User: The target is a bacterial PIN domain-containing protein.

Target sequence: MKIPVIDGSNYFKGMLLLVRKDNKISEPEHVIITRIGKALGFEKGFIEDAINEIIGNKYISEEPPVFSSNELAEKFIKDGLVLASSDKQIHPHEEEWLLTVAAVNKIESSWYFNEKKSLLQMKCHTIHLDADDLDVRY

Starting nanobody, numbered sequentially along the chain: QVQLVESGGGLVRPGGSLRLSCAASGSTEDILLWGWYRQAPGKQRELVARIARGGGTYYADSVKGRFTISRDNAKNAVYLQMNSLKPEDTAVYYCNAIPAYEESSEYWGQGTQVTVSS

Co-folded model of the target and the binder:
Amino acid sequence: MKIPVIDGSNYFKGMLLLVRKDNKISEPEHVIITRIGKALGFEKGFIEDAINEIIGNKYISEEPPVFSSNELAEKFIKDGLVLASSDKQIHPHEEEWLLTVAAVNKIESSWYFNEKKSLLQMKCHTIHLDADDLDVRY
Amino acid sequence: QVQLVESGGGLVRPGGSLRLSCAASGSTEDILLWGWYRQAPGKQRELVARIARGGGTYYADSVKGRFTISRDNAKNAVYLQMNSLKPEDTAVYYCNAIPAYEESSEYWGQGTQVTVSS
Repeated sequence: MKIPVIDGSNYFKGMLLLVRKDNKISEPEHVIITRIGKALGFEKGFIEDAINEIIGNKYISEEPPVFSSNELAEKFIKDGLVLASSDKQIHPHEEEWLLTVAAVNKIESSWYFNEKKSLLQMKCHTIHLDADDLDVRY
Repeated sequence: QVQLVESGGGLVRPGGSLRLSCAASGSTEDILLWGWYRQAPGKQRELVARIARGGGTYYADSVKGRFTISRDNAKNAVYLQMNSLKPEDTAVYYCNAIPAYEESSEYWGQGTQVTVSS
């Protein structure tokens, strides 16, 4: 799926904001968010700098991303659920974020809850990220 | 079962103000997210404002600086203060609640009409 640069930037920033809690990012979250950043075409150094900046900066704007397409917003939410459930629990702050991203992209909350249910019932050893299907046009 | 009841709608001139109220009756469940949506004639329902249990807020760009959402957990209620009203704010306004810890639960009010007319 080909996407503009602004959507790729919003996708990555949106994932960083999802996992920002108490100035910590867990090892499973760090692995997944690094993989997302690489899939979006970011260099490793930039990814690490962005992770460190989001952890240390309380003043970063927490605006939910609005994507250019509904399909892209759905991919974001699916990857967000994978990321948020990496420690087998989705915390209230993560759910509030993803539900608000859904709402601003005109995605029904029922769709979100169905995707959450499907993810938590999955018995898969290999995690697919929808970011791997994206092609950011620089 | 939660029942949401909106109040405070009405007719107002441009530049005026209204305060919408919505209260949950029945269950006293914790509400994760309160929201106000609106639907103008011939348009899709859109999110206007949302407030989380922790107090975080969201506003649509078209209402930022003019509308303020607030919640009262003790009264199990949400409010929308609407200032500097414009004709394009004319719509049916719906209260929305998503409870904490309940899968696939979402509650809607019946709507209250807001009309802004010169």

Advisor: All structures and binding effects described here are computed, not measured.

User: The first trial changes the binder's leucine 33 to tryptophan. In CDR1, Leu33 rests against the target's Glu96 and Leu99. What happens?

Advisor: Predicted affinity decreases sharply, and no reliable binding pose emerges. The large indole may not fit where leucine meets this helix.

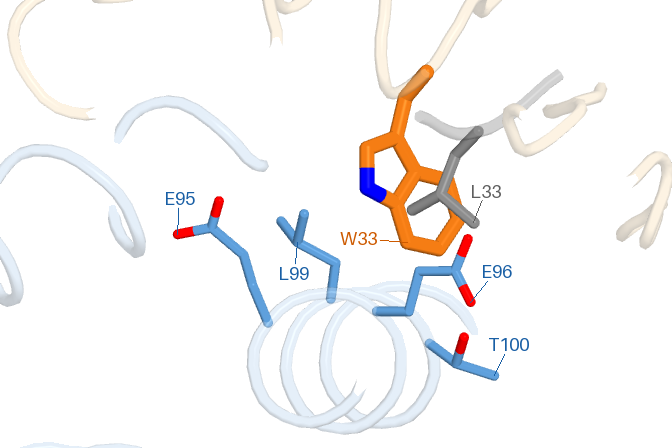
Leucine 33 to tryptophan near target Glu96 and Leu99, with the old side chain gray, the new one orange and target residues blue. Here and below, any dashes link polar atoms that lie close in one sampled model; only those that persist from model to model count as bonds in the text.

User: What about leucine 33 to tryptophan together with glutamate 106 to serine? Glu106, in CDR3, hydrogen-bonds to the target's Ser109.

Advisor: The pair is predicted to be strongly deleterious, with an uncertain pose. Tryptophan alone already does that, so serine's effect is unknown.

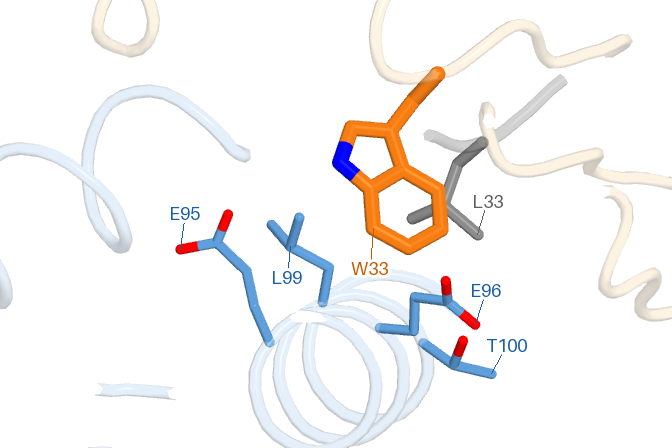
Leucine 33 to tryptophan beside target Glu96 and Leu99.

User: In CDR2, take arginine 50 to glutamine and arginine 53 to asparagine. Arg50 hydrogen-bonds to the backbone of target Leu99, while Arg53 only grazes Pro92 and Glu96.

Advisor: Predicted affinity is lower. Gln50 hydrogen-bonds to target Thr100 instead, and Asn53 makes a backbone hydrogen bond to Glu96. Removing two positive charges near an acidic helix may cost more than these bonds return.

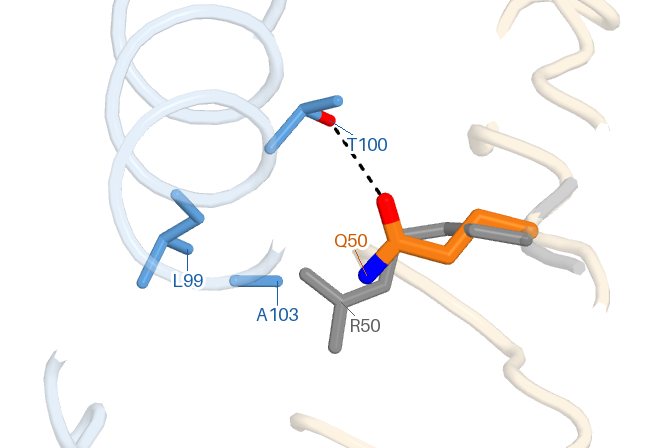
Arginine 50 to glutamine near target Leu99 and Thr100.

User: And alanine 52 to leucine with serine 104 to glycine? Ala52 in CDR2 sits against target Glu96, and Ser104 in CDR3 brushes target Phe113.

Advisor: This is predicted to be deleterious. Both positions keep the same partners, so the contacts don't explain the loss.

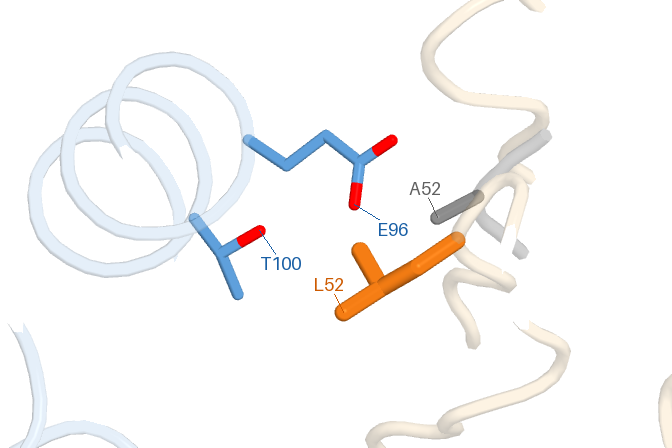
Alanine 52 to leucine near target Glu96 and Thr100.

User: Suppose we change leucine 33 to arginine, where it meets target Glu96 and Leu99.

Advisor: Predicted affinity is much lower, and the binder has no dependable placement. Arginine could in principle pair with Glu96, but this spot seems to need compact, nonpolar packing against Leu99.

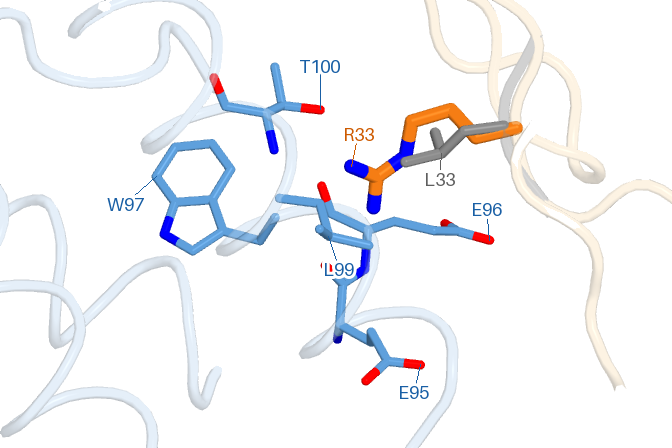
Leucine 33 to arginine, laid onto the earlier pose, near target Glu96 and Leu99.

User: How does arginine 50 to lysine fare, given Arg50's bond to the target's Leu99 backbone?

Advisor: It is predicted to be strongly deleterious, leaving the pose unresolved. The charge is preserved, so arginine's reach and its flat guanidinium group, with several hydrogen-bond donors, probably matter.

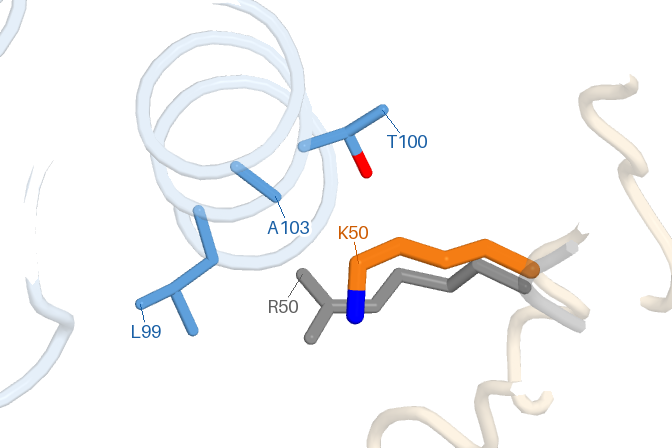
Arginine 50 to lysine near target Leu99 and Thr100.

User: What about glutamate 106 to glutamine, at the hydrogen bond with target Ser109?

Advisor: Predicted affinity decreases steeply, with no trustworthy pose. The two side chains are nearly the same size, which suggests that the charged carboxylate is a better partner for the serine than an amide.

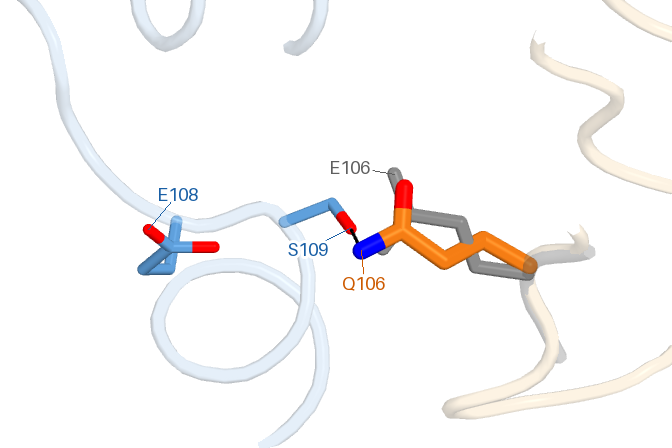
Glutamate 106 to glutamine near target Glu108 and Ser109.

User: The next trial changes leucine 32 to tyrosine. This CDR1 leucine lies against the target's Pro92, Glu95 and Glu96.

Advisor: Predicted affinity is lower, and the placement is uncertain. The ring's size or its polar hydroxyl could be responsible, but this trial cannot separate them.

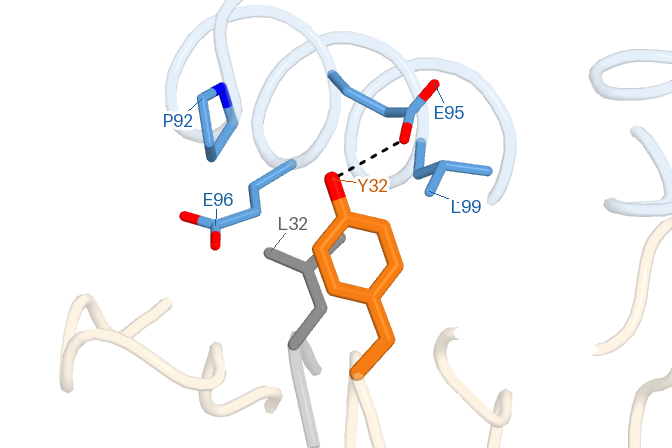
Leucine 32 to tyrosine near target Pro92, Glu95 and Glu96.

User: Now combine leucine 33 to tryptophan with alanine 52 to glutamine. Both original residues touch target Glu96, and Leu33 also meets Leu99.

Advisor: Predicted affinity is far lower, again without a reliable pose. Glutamine does not rescue the tryptophan, and little else can be said about it.

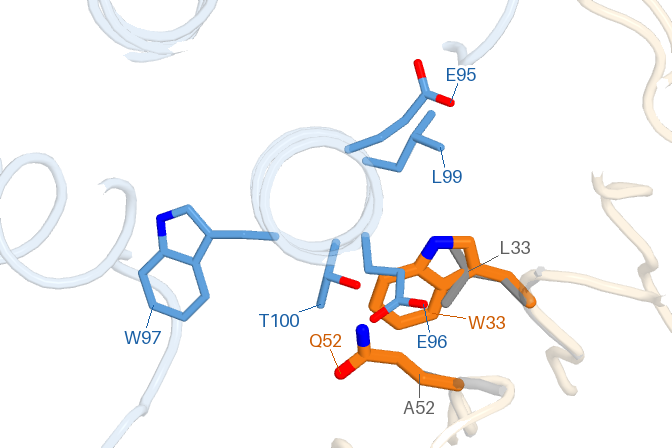
Leucine 33 to tryptophan and alanine 52 to glutamine, laid onto the earlier pose, near target Glu96 and Leu99.

User: What does alanine 52 to valine do alone, at its contact with target Glu96?

Advisor: It is predicted to be deleterious. Val52 still leans on Glu96, so extra bulk finds no new partner. As with leucine, the space may suit a smaller residue.

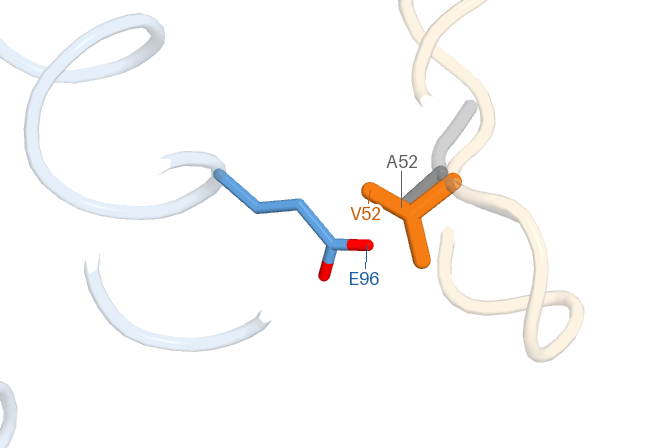
Alanine 52 to valine beside target Glu96.

User: And leucine 32 to valine, facing target Pro92, Glu95 and Glu96?

Advisor: Predicted affinity decreases greatly, and no clear pose is found. Valine is nonpolar too, but may be too short to cover this stretch of helix.

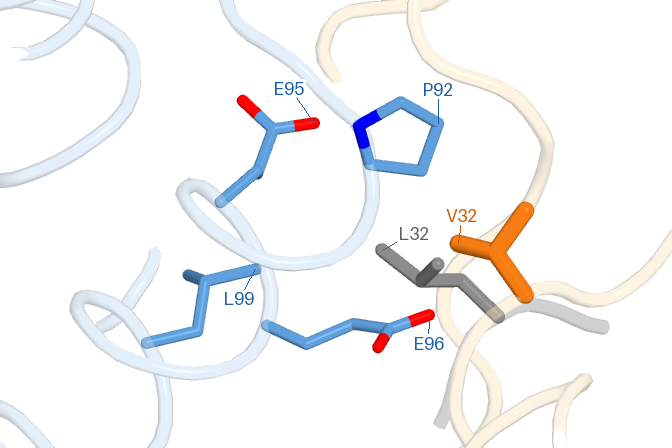
Leucine 32 to valine near target Pro92, Glu95 and Glu96.

User: Consider arginine 50 to tyrosine plus tyrosine 58 to lysine. Arg50 bonds to the target's Leu99 backbone, and Tyr58 in CDR2 lies on Pro64, Thr100 and Val104.

Advisor: Together they are predicted to be strongly deleterious, and the pose is doubtful. Losing Arg50 could be enough, judging by the earlier trials, but neither change is isolated here.

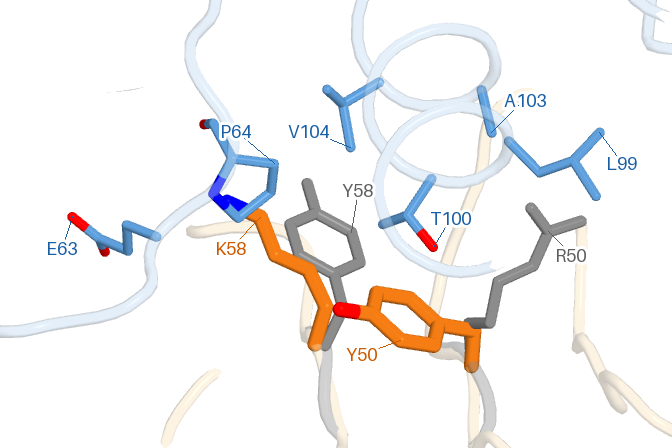
Arginine 50 to tyrosine and tyrosine 58 to lysine, laid onto the earlier pose, near target Pro64, Leu99, Thr100 and Val104.

User: What about leucine 33 to serine with arginine 53 to alanine? Leu33 contacts target Glu96 and Leu99, while Arg53 skims Pro92 and Glu96.

Advisor: Predicted affinity is much lower, with no settled pose. Serine would give up leucine's nonpolar packing, a plausible cause, although losing Arg53's charge may contribute.

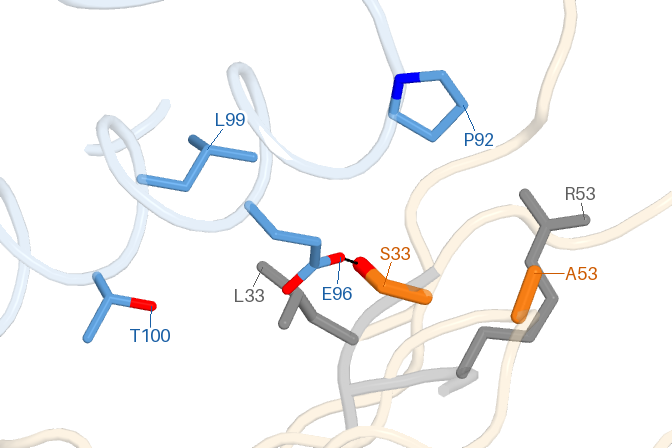
Leucine 33 to serine and arginine 53 to alanine near target Pro92, Glu96 and Leu99.

User: Take leucine 32 to phenylalanine with glutamate 106 to aspartate. Leu32 touches target Pro92, Glu95 and Glu96, and Glu106 bonds to Ser109.

Advisor: Predicted affinity increases, and this becomes the best design so far, with both changes carried forward. Phe32 keeps leucine's contacts and also reaches target Leu99, while Asp106 retains the bond to Ser109. A larger nonpolar surface without tyrosine's hydroxyl may help, as may a shorter carboxylate, but neither can take the credit alone.

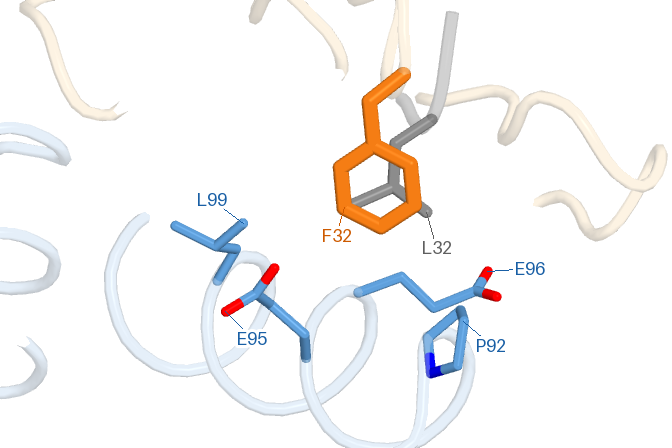
Leucine 32 to phenylalanine near target Pro92, Glu95, Glu96 and Leu99.

User: On that design, what about arginine 50 to valine and serine 104 to isoleucine? Arg50 bonds to the target's Leu99 backbone, and Ser104 lightly touches Phe113.

Advisor: Predicted affinity decreases sharply. Val50 only grazes target Thr100 and Ala103, and Ile104 finds no lasting contact. The binder shifts: its Arg53 gains a salt bridge to Glu96, but its Leu33 leaves Glu96 and Leu99, and its Leu47 leaves Ala103. This suggests that Arg50 helps hold the neighboring contacts in place, though isoleucine may share the blame.

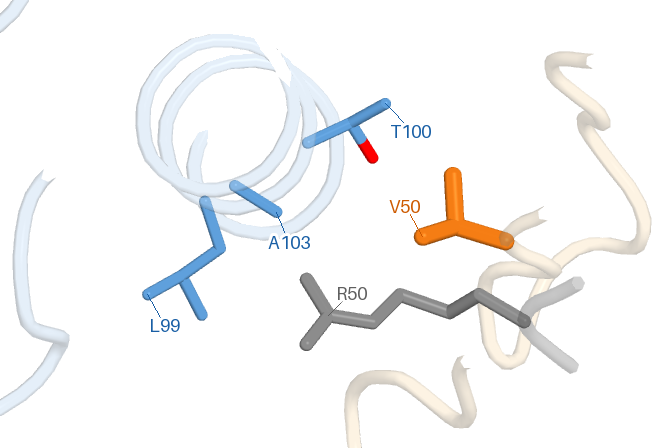
Arginine 50 to valine near target Leu99, Thr100 and Ala103.

User: How about tyrosine 58 to lysine by itself? The tyrosine rests on target Pro64, Thr100 and Val104.

Advisor: The change is predicted to be beneficial and joins the best design so far. Lys58 forms a salt bridge with Glu62 in an acidic target loop, and the binder repositions. Its framework Tyr37 now meets target Ala103 and Val104, and its Gln44 meets Val66, while its Phe32 leaves Pro92, Glu95 and Glu96. The gain may come from both the charge pair and the new packing. It also points to the replacement of Arg50 as the likely problem in the earlier pairing.

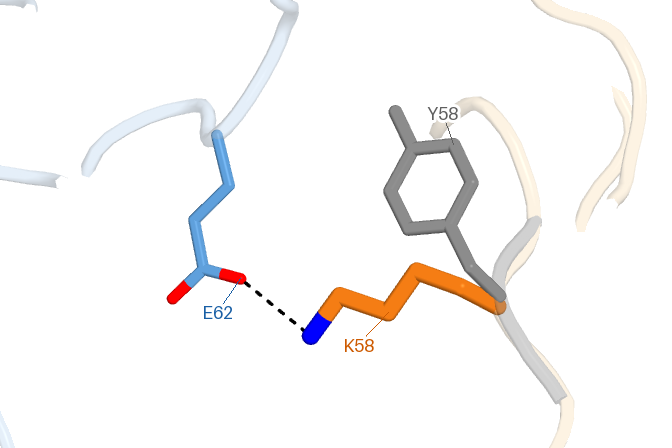
Tyrosine 58 to lysine near target Glu62, with the old binder laid onto the new pose.

User: From there, what about glycine 56 to arginine? This CDR2 glycine has no consistent contact with the target.

Advisor: Predicted affinity is higher, so the best design so far now includes it. Arg56 makes a salt bridge to target Glu96. A long, positive side chain apparently reaches the acidic helix from a position that had no contact to lose.

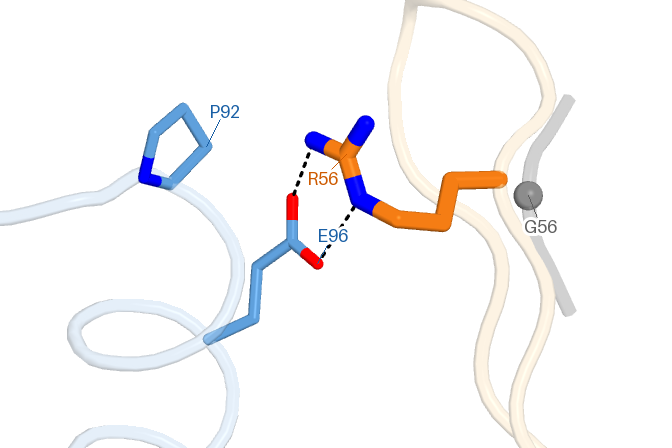
Glycine 56 to arginine near target Pro92 and Glu96.

User: And arginine 50 to leucine? In the current pose, Arg50 lies against target Glu96.

Advisor: It is predicted to be strongly deleterious, with no credible pose, and is not kept. Leucine offers neither charge nor hydrogen bonding beside the glutamate, and arginine seems to matter in both poses.

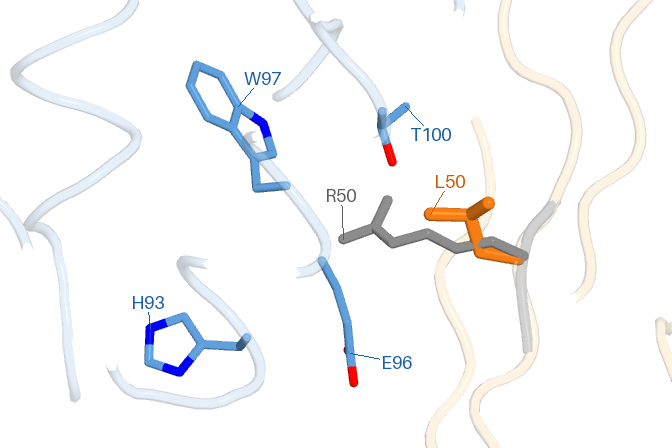
Arginine 50 to leucine, laid onto the earlier pose, near target Glu96 and Thr100.

User: Which design is best overall?

Advisor: It combines leucine 32 to phenylalanine, glycine 56 to arginine, tyrosine 58 to lysine and glutamate 106 to aspartate. Its predicted affinity is far higher than the starting nanobody's, and its interface is modelled with confidence.

Final sequence: QVQLVESGGGLVRPGGSLRLSCAASGSTEDIFLWGWYRQAPGKQRELVARIARGGRTKYADSVKGRFTISRDNAKNAVYLQMNSLKPEDTAVYYCNAIPAYEESSDYWGQGTQVTVSS

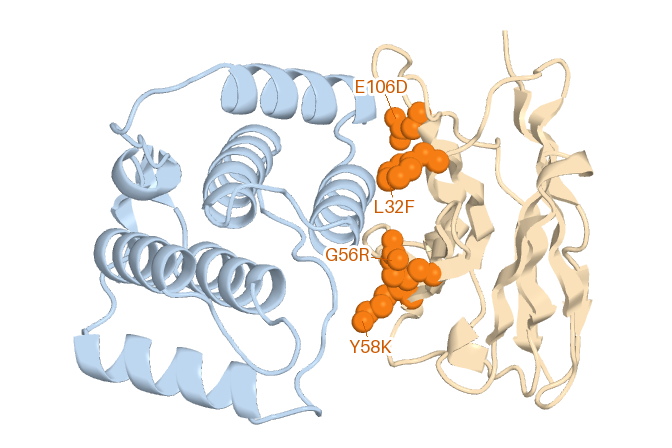
The whole final complex, with the target pale blue, the binder pale orange and the side chains that differ from the start as orange spheres.

User: What does this target want from a binder?

Advisor: The predictions favor nonpolar packing along the target helix from Glu96 to Val104, flanked by positive charges. The binder's Phe32 and Leu33, along with Ile98 in CDR3, cover target Leu99, while framework Tyr37, Leu47 and Trp108 together cover Thr100, Ala103 and Val104. These framework residues and Ile98 are untested.

For the target's acidic residues, the predictions favor binder Arg50 and Arg56 at Glu96, and Lys58 at Glu62. Facing target Ser109, binder position 106 appears to need a carboxylate.

They argue against replacing the binder's Arg50, even with lysine, and against bulky or polar residues at 33, valine or tyrosine at 32, glutamine at 106, and enlarging Ala52, although all but Arg50 are tested only in the original pose.